The target is a 4Fe-4S ferredoxin-type domain-containing protein from unclassified Candidatus Riflebacteria.

Target sequence: MHSRRYVNYRLGGGEWVPRFISSLDQKRCNQCCTCVQLCPASVFKRTVKGTVEPINRQDCIGCTVCERHCPAHAITCSAPAGEELPK

Starting minibinder: SREERERFARSAAAIARRSREEQREIFRDLADRGAGEDADEFDERDSLLDLGRLAIRFYDEAIEENRRRGLSERNIRLNARNRNFLAALVAELQ

Modelled complex:
Amino acid sequence: MHSRRYVNYRLGGGEWVPRFISSLDQKRCNQCCTCVQLCPASVFKRTVKGTVEPINRQDCIGCTVCERHCPAHAITCSAPAGEELPK
Amino acid sequence: SREERERFARSAAAIARRSREEQREIFRDLADRGAGEDADEFDERDSLLDLGRLAIRFYDEAIEENRRRGLSERNIRLNARNRNFLAALVAELQ
């Protein structure tokens, strides 16, 4: 079972669905920390193990800046799953 | 909240150090959510600051409309957080 969870409307009635941090592929990540620097919600941290991980994903605002600006293309943002529809 | 405003400002300062092309891409992505128009078209016709200010107005109007439609408070708050991030970017680049 899969369905959209967040639906907002633009002026004029068009729908949009925010995309939130879904995954960071450790095999692709080159640990440049661009996502750590740019994320407005501090979702990403360099851990004590030296990896970059989305440890605060609950704070994500859905801006997708991290996905678009990861030079290694390691980050995927997607529509939320497993949550009820907005009403 | 004060902490969120500070985090947004820190991100805006980091974005201000990126290339103009990266800045345009970020503004286009944020503006699309409010305006529903092709963000590339906005970049071609308007300055980044004009695009940002217009997008903020669209966010504010969309938030009110979504409240009238009865969308969840979580959805409304998400739009408001994105609007406030865009406002921090506009303020940084002025």

None of these binders was made or tested; all structures and binding effects are predictions.

## Variant 1

Problem: Binder Glu37, in helix 3, has no consistent contact with the target. What does p.Glu37Asp do?

Solution: It is predicted to be neutral, and the starting design remains the running best. Asp37 also stays off the target, so shortening the acid probably matters little.

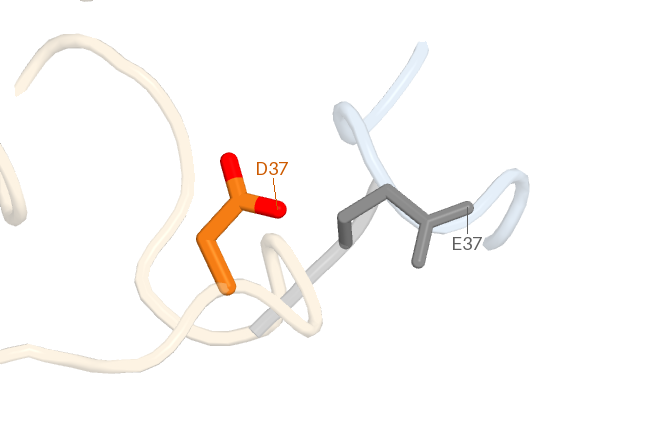
p.Glu37Asp, with the old side chain gray and the new one orange; target residues, blue in these close-ups, are too distant to appear. The close-ups each come from a single predicted structure, whose polar contacts are dashed; only those that persist from model to model count as bonds in the text.

## Variant 2

Problem: Glu22, in binder helix 2, rests against target His69. How does p.Glu22Tyr fare?

Solution: It ranks far lower, with no reliable binding pose. A bulky ring may be a poor substitute for an acid beside the polar histidine.

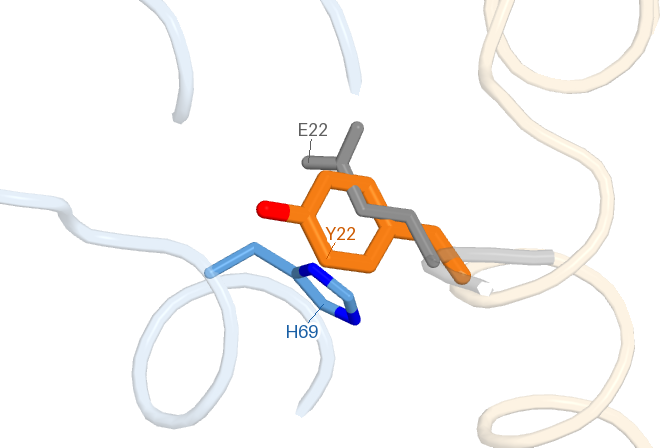
p.Glu22Tyr overlaid on the earlier pose, beside target His69.

## Variant 3

Problem: In binder helix 1, Arg7 grazes target Pro40, Ala41 and Ser42, while Phe8 sits against Pro40 and Ile61. What follows from p.Arg7Tyr + p.Phe8Trp?

Solution: The pair is predicted to be strongly deleterious. Tyr7 meets target Ser42, but Trp8 keeps only Pro40, and binder Arg33 and Asn75 each lose a hydrogen bond. Tryptophan may fit the nonpolar patch poorly, though neither change is isolated.

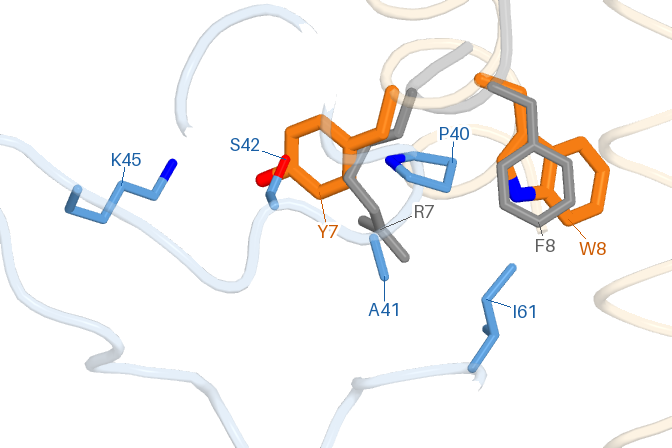
p.Arg7Tyr + p.Phe8Trp near target Pro40, Ala41, Ser42 and Ile61.

## Variant 4

Problem: What happens when p.Glu22Met replaces the binder's contact with target His69?

Solution: The variant ranks far lower and cannot be placed with confidence. Since flexible methionine fares as poorly as tyrosine, losing the carboxylate is a likelier cause than bulk alone.

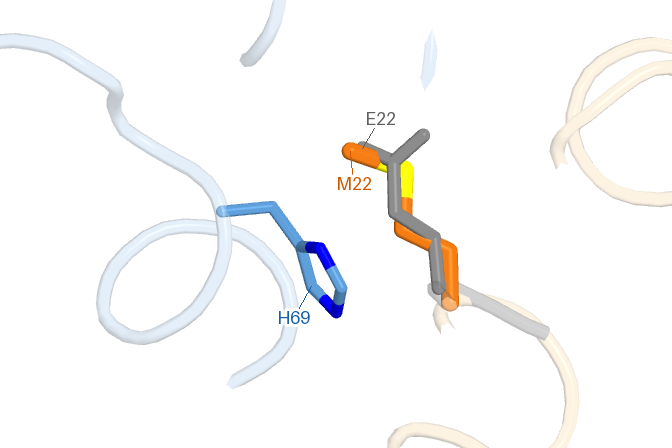
p.Glu22Met overlaid on the earlier pose, beside target His69.

## Variant 5

Problem: Binder Ser11 touches target Pro40 and hydrogen-bonds to the Leu38 backbone. Binder Arg33 lies against target Trp16 and Cys63, bonding to Thr64 and the Gly62 and Cys63 backbones. Binder Phe58 contacts target Leu11. How does p.Ser11Ala + p.Arg33Met + p.Phe58Met rank?

Solution: It ranks about level and is not kept. The new residues retain target Pro40, Trp16 and Leu11, respectively, and binder Ile15 gains Leu38. Nonpolar contact may offset the lost hydrogen bonds.

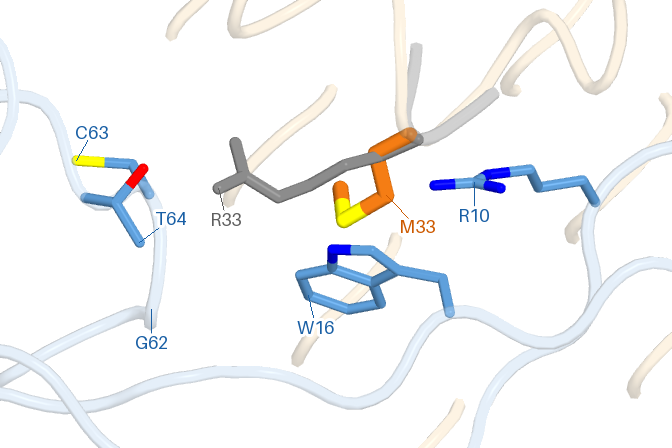
p.Arg33Met among target Arg10, Trp16, Gly62, Cys63 and Thr64.

## Variant 6

Problem: Binder Ser11 adjoins target Leu38 and Pro40; Asn75, in binder helix 5, touches target Tyr6 and hydrogen-bonds to Asn8. What is the effect of p.Ser11Trp + p.Asn75Met?

Solution: The predicted effect is strongly deleterious. Trp11 presses on target Leu38 and Pro40, while Met75 keeps only Tyr6. Despite gains elsewhere, binder Phe8 loses target Pro40 and binder Arg33 loses Trp16 and Gly62, suggesting that the large ring displaces its neighbors.

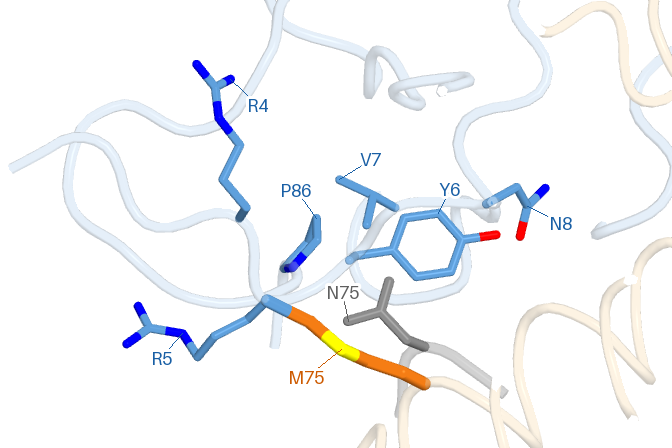
p.Asn75Met near target Tyr6, Val7 and Asn8.

## Variant 7

Problem: Binder loop residue Arg18 leans on target Leu38, and binder Glu22 on His69. Where does p.Arg18Ile + p.Glu22Leu rank?

Solution: Far lower, and its pose is uncertain. Given variants 2 and 4, losing Glu22 could suffice, leaving the effect of Ile18 unknown.

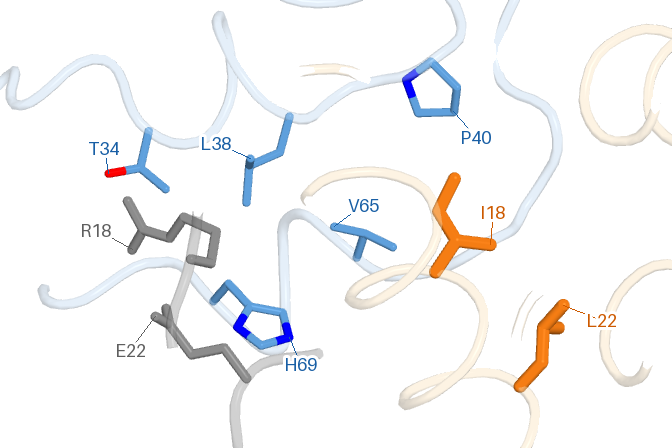
p.Arg18Ile + p.Glu22Leu overlaid on the earlier pose, near target Leu38 and His69.

## Variant 8

Problem: Binder loop residue Gly70 has no lasting target contact; Phe85, in helix 5, covers target Pro40 and Ile61. What does p.Gly70Ala + p.Phe85Glu do?

Solution: It is predicted to be highly deleterious, with no dependable pose. Burying a charge against nonpolar residues is probably costly, although alanine could also strain the loop.

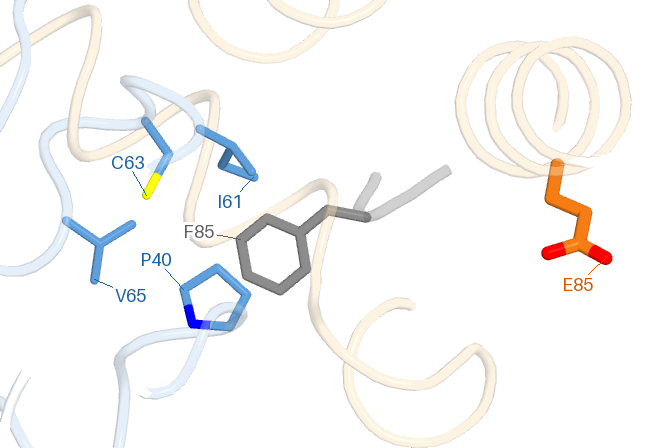
p.Phe85Glu overlaid on the earlier pose, near target Pro40, Ile61, Cys63 and Val65.

## Variant 9

Problem: Binder Arg7 skims the target's Pro40 loop, binder Arg18 meets Leu38, and binder Ile26 contacts Val65 and His69. How does p.Arg7Leu + p.Arg18Gln + p.Ile26Val compare?

Solution: It ranks much lower, and no trustworthy complex emerges. Shorter side chains may leave the target's helical surface poorly covered, but the three effects cannot be separated.

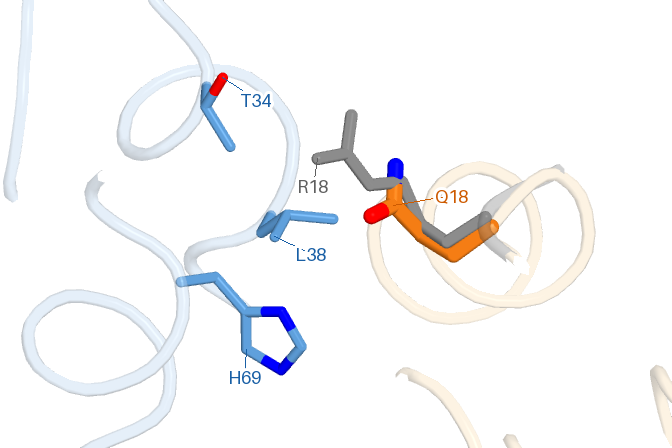
p.Arg18Gln near target Thr34, Leu38 and His69.

## Variant 10

Problem: Binder Ser11 and Arg18 both touch target Leu38, whereas binder loop residue Asp43 makes no regular contact. What comes of p.Ser11Arg + p.Arg18Leu + p.Asp43Glu?

Solution: A much lower rank results, without a credible pose. Arginine may be too large for position 11, though the other changes could contribute.

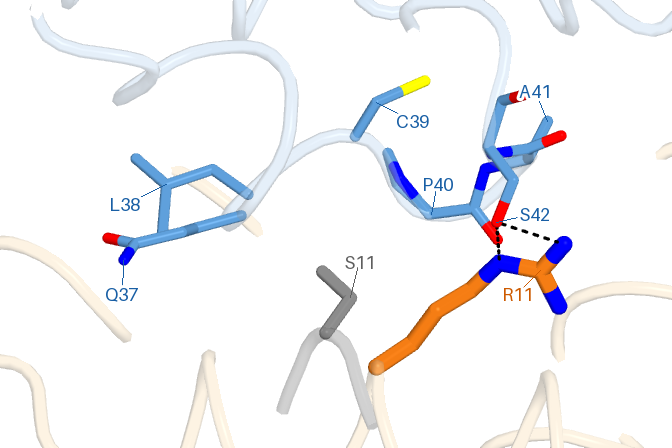
p.Ser11Arg beside target Gln37, Leu38, Cys39 and Pro40.

## Variant 11

Problem: Ile15, in binder helix 1, only brushes target Leu38. What is predicted for p.Ile15Phe?

Solution: A strongly deleterious effect. Phe15 engages target Leu38 no more closely, while binder Arg33 loses its side-on contact with Cys63 and binder Asn75 its bond to Asn8. These distant losses do not clearly explain the drop.

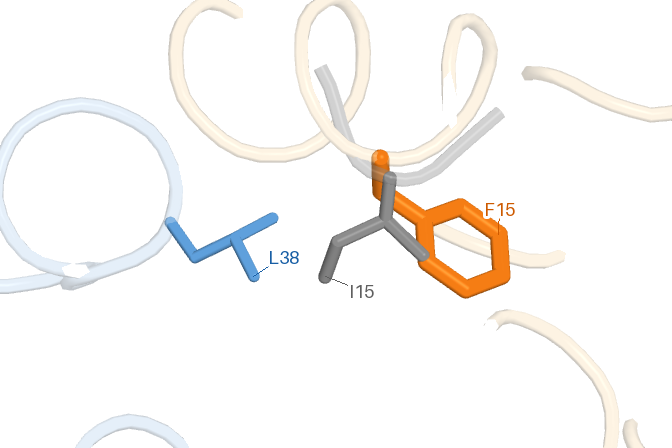
p.Ile15Phe beside target Leu38.

## Variant 12

Problem: Binder Ser11 contacts target Leu38 and Pro40, and Arg74, in binder helix 5, lies along target Tyr6. How does p.Ser11Gly + p.Arg74Ser fare?

Solution: It ranks far lower. Both smaller residues make only glancing contacts, and binder Arg33 loses its bond to target Thr64. Reduced coverage may be responsible, and glycine may also loosen helix 1.

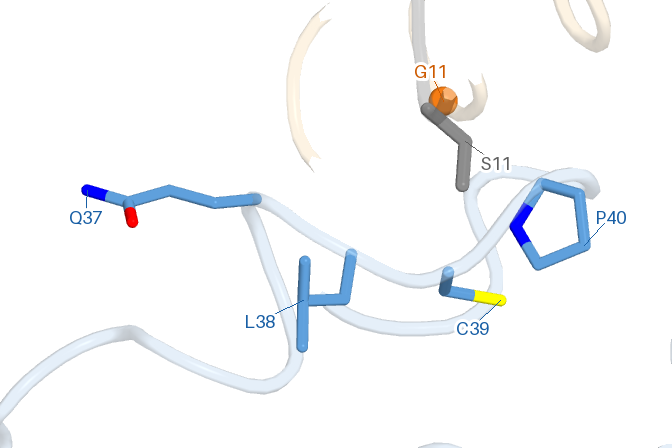
p.Ser11Gly near target Gln37, Leu38, Cys39 and Pro40.

## Variant 13

Problem: Binder Leu30, in helix 2, just reaches target Cys63, and loop residue Leu71 rests on target Tyr9. What does p.Leu30Gln + p.Leu71Met do?

Solution: The pair is predicted to be severely deleterious, leaving the pose unresolved. Polar glutamine might disturb the binder's own packing, but the contacts do not settle the cause.

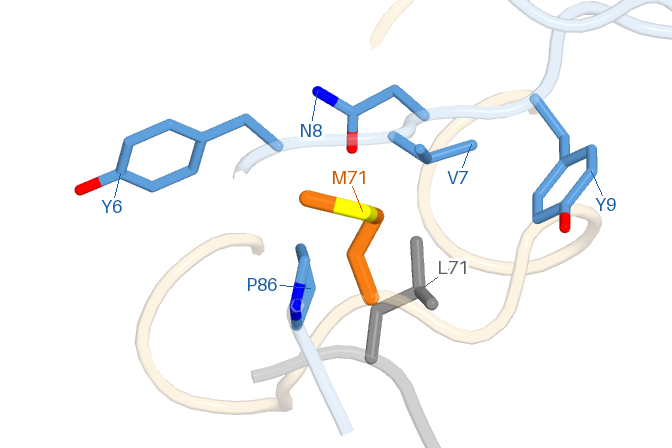
p.Leu71Met overlaid on the earlier pose, near target Tyr6, Asn8 and Tyr9.

## Variant 14

Problem: Binder Ser11 meets target Leu38 and Pro40, binder Arg33 spans Trp16 and Gly62 to Thr64, and binder Phe58 touches Leu11. Where does p.Ser11Arg + p.Arg33Met + p.Phe58Ala rank?

Solution: It ranks far lower and lacks a convincing pose. Variant 5 tolerated Met33, so crowding by Arg11 or a gap left by Ala58 is the likelier cause.

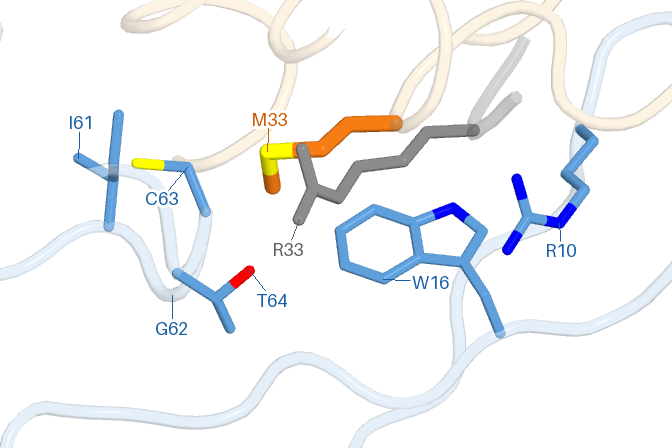
p.Arg33Met near target Trp16, Gly62, Cys63 and Thr64.

## Variant 15

Problem: Binder Ser11 bonds to target Leu38 and touches Pro40; Gly34, in binder helix 2, grazes target Arg10 and Leu11. What follows from p.Ser11Ala + p.Gly34Ala?

Solution: The variant ranks higher and becomes the running best, carrying both changes forward. Ala11 keeps target Pro40 without the Leu38 bond, Ala34 forms a backbone-to-backbone hydrogen bond with target Leu11, and binder Leu30 settles against Cys63. Binder Asn75 and Arg81 each lose a bond. Alanine may steady both helices, though neither change is tested alone.

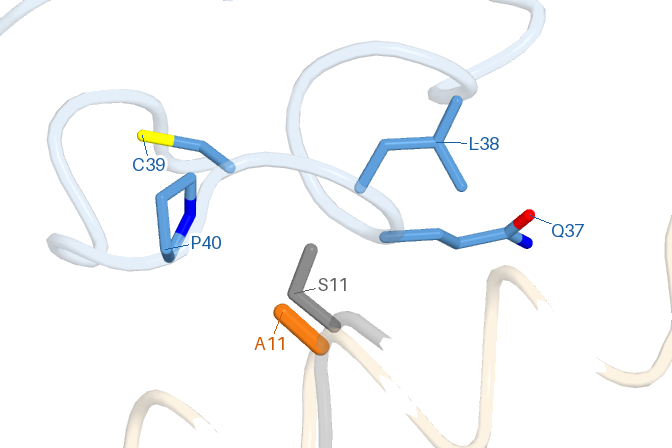
p.Ser11Ala beside target Gln37, Leu38, Cys39 and Pro40.

## Variant 16

Problem: Binder Asp32 has a backbone hydrogen bond with target Arg10, binder Ala35 skims target Leu11, and Tyr59, in binder helix 4, has no stable contact. What is the effect of p.Asp32Glu + p.Ala35Gly + p.Tyr59Trp?

Solution: The combination is predicted to be beneficial and is the new running best. Trp59 reaches target Trp16, while Glu32 and Gly35 make only faint contacts; binder Leu30 loses target Cys63 and binder Leu78 loses Pro18. The new aromatic contact is a plausible but unproven source of the gain.

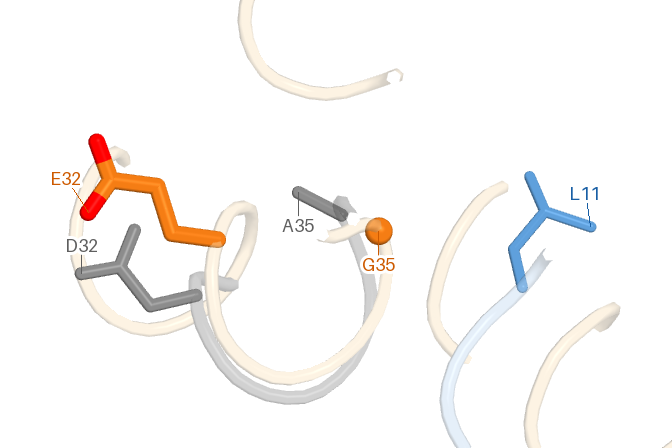
p.Asp32Glu + p.Ala35Gly near target Leu11.

## Variant 17

Problem: Asp38, in binder helix 3, scarcely reaches target Leu11. How does p.Asp38Arg compare?

Solution: This single change ranks higher and joins the running best. Arg38 and binder Ala62 now lie against target Leu11, and binder Glu32 recovers the backbone bond with Arg10. Arginine's long aliphatic stem probably suits leucine better than a short acid does.

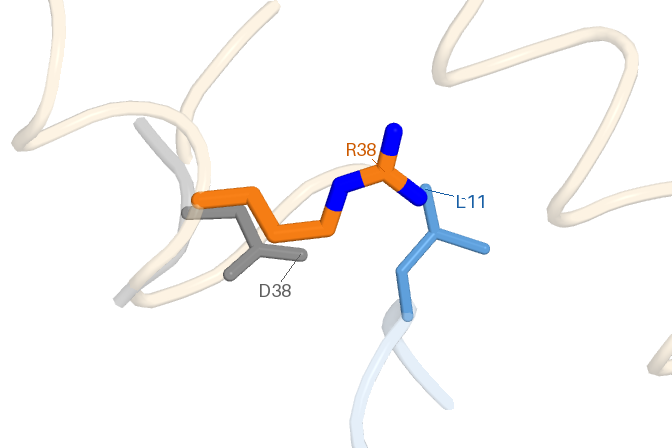
p.Asp38Arg beside target Leu11.

## Variant 18

Problem: In binder helix 4, Phe58 contacts target Leu11 and Arg69 lies on target Tyr9. What does p.Phe58Trp + p.Arg69Gln do?

Solution: It is predicted to be neutral and is not kept. Trp58 retains target Leu11, while Gln69 draws back from Tyr9. Small gains, including a bond from binder Arg38 to the target Leu11 backbone, may compensate.

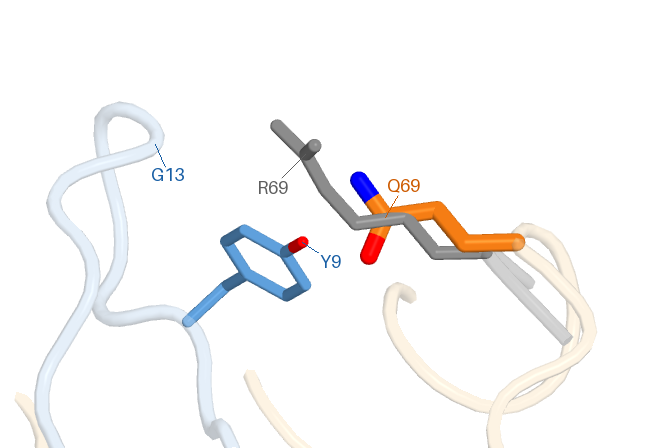
p.Arg69Gln near target Tyr9 and Gly13.

## Variant 19

Problem: Binder Ile15 now rests on target Leu38, and binder Ile26 on Val65 and His69. How does p.Ile15Trp + p.Ile26Val fare?

Solution: It ranks far lower, and the pose shifts. Both new residues end up near target Pro40, binder Phe8 and Ala11 lose their usual contacts, and binder Arg7 forms a salt bridge with target Asp59. As with Phe15, an aromatic may fit poorly, though Val26 could share responsibility.

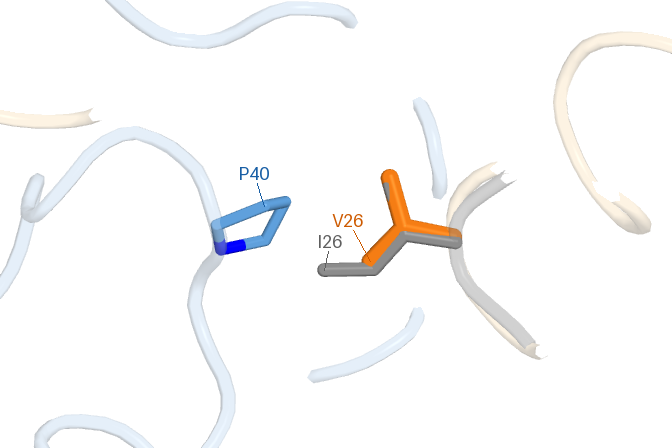
p.Ile26Val near target Pro40, with the old binder overlaid on the new pose.

## The final design

Variant 17 is the best overall, ranking far higher than the start with a confidently predicted interface. It carries p.Ser11Ala + p.Asp32Glu + p.Gly34Ala + p.Ala35Gly + p.Asp38Arg + p.Tyr59Trp.

Final sequence: SREERERFARAAAAIARRSREEQREIFRDLAERAGGERADEFDERDSLLDLGRLAIRFWDEAIEENRRRGLSERNIRLNARNRNFLAALVAELQ

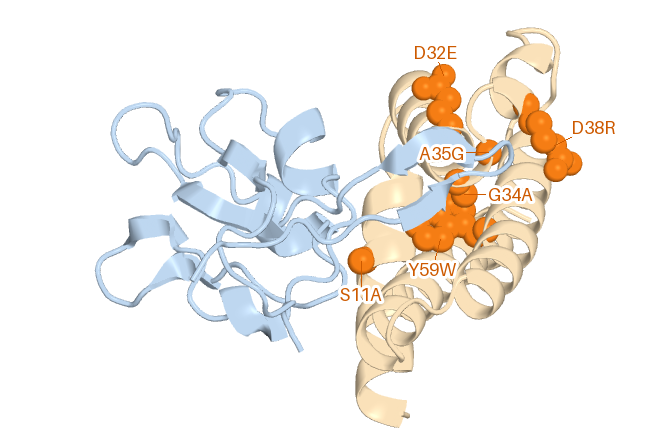
The final complex, target pale blue and binder pale orange, with changed side chains as orange spheres.

## What this target wants

The predictions favor nonpolar cover for target Pro40 and Ile61, supplied by binder Phe8, Leu78 and Phe85, with a small alanine at binder position 11. Target Leu11 favors long or nonpolar neighbors, such as binder Arg38 and Phe58, while target Trp16 accommodates binder Trp59.

Along the target's helices, the predictions favor keeping binder Glu22 and Ile26 at His69, and Ile15 and Arg18 at Leu38. Binder Glu25 and Asp29 pair with target Arg68, and binder Asn66, Asn79 and Asn82 supply hydrogen bonds.

Avoid replacing binder Glu22 with tyrosine or methionine, or putting an aromatic at position 15. Bulk or glycine at 11, valine at 26 and an acid at 85 also look unfavorable, although each appears only alongside other changes.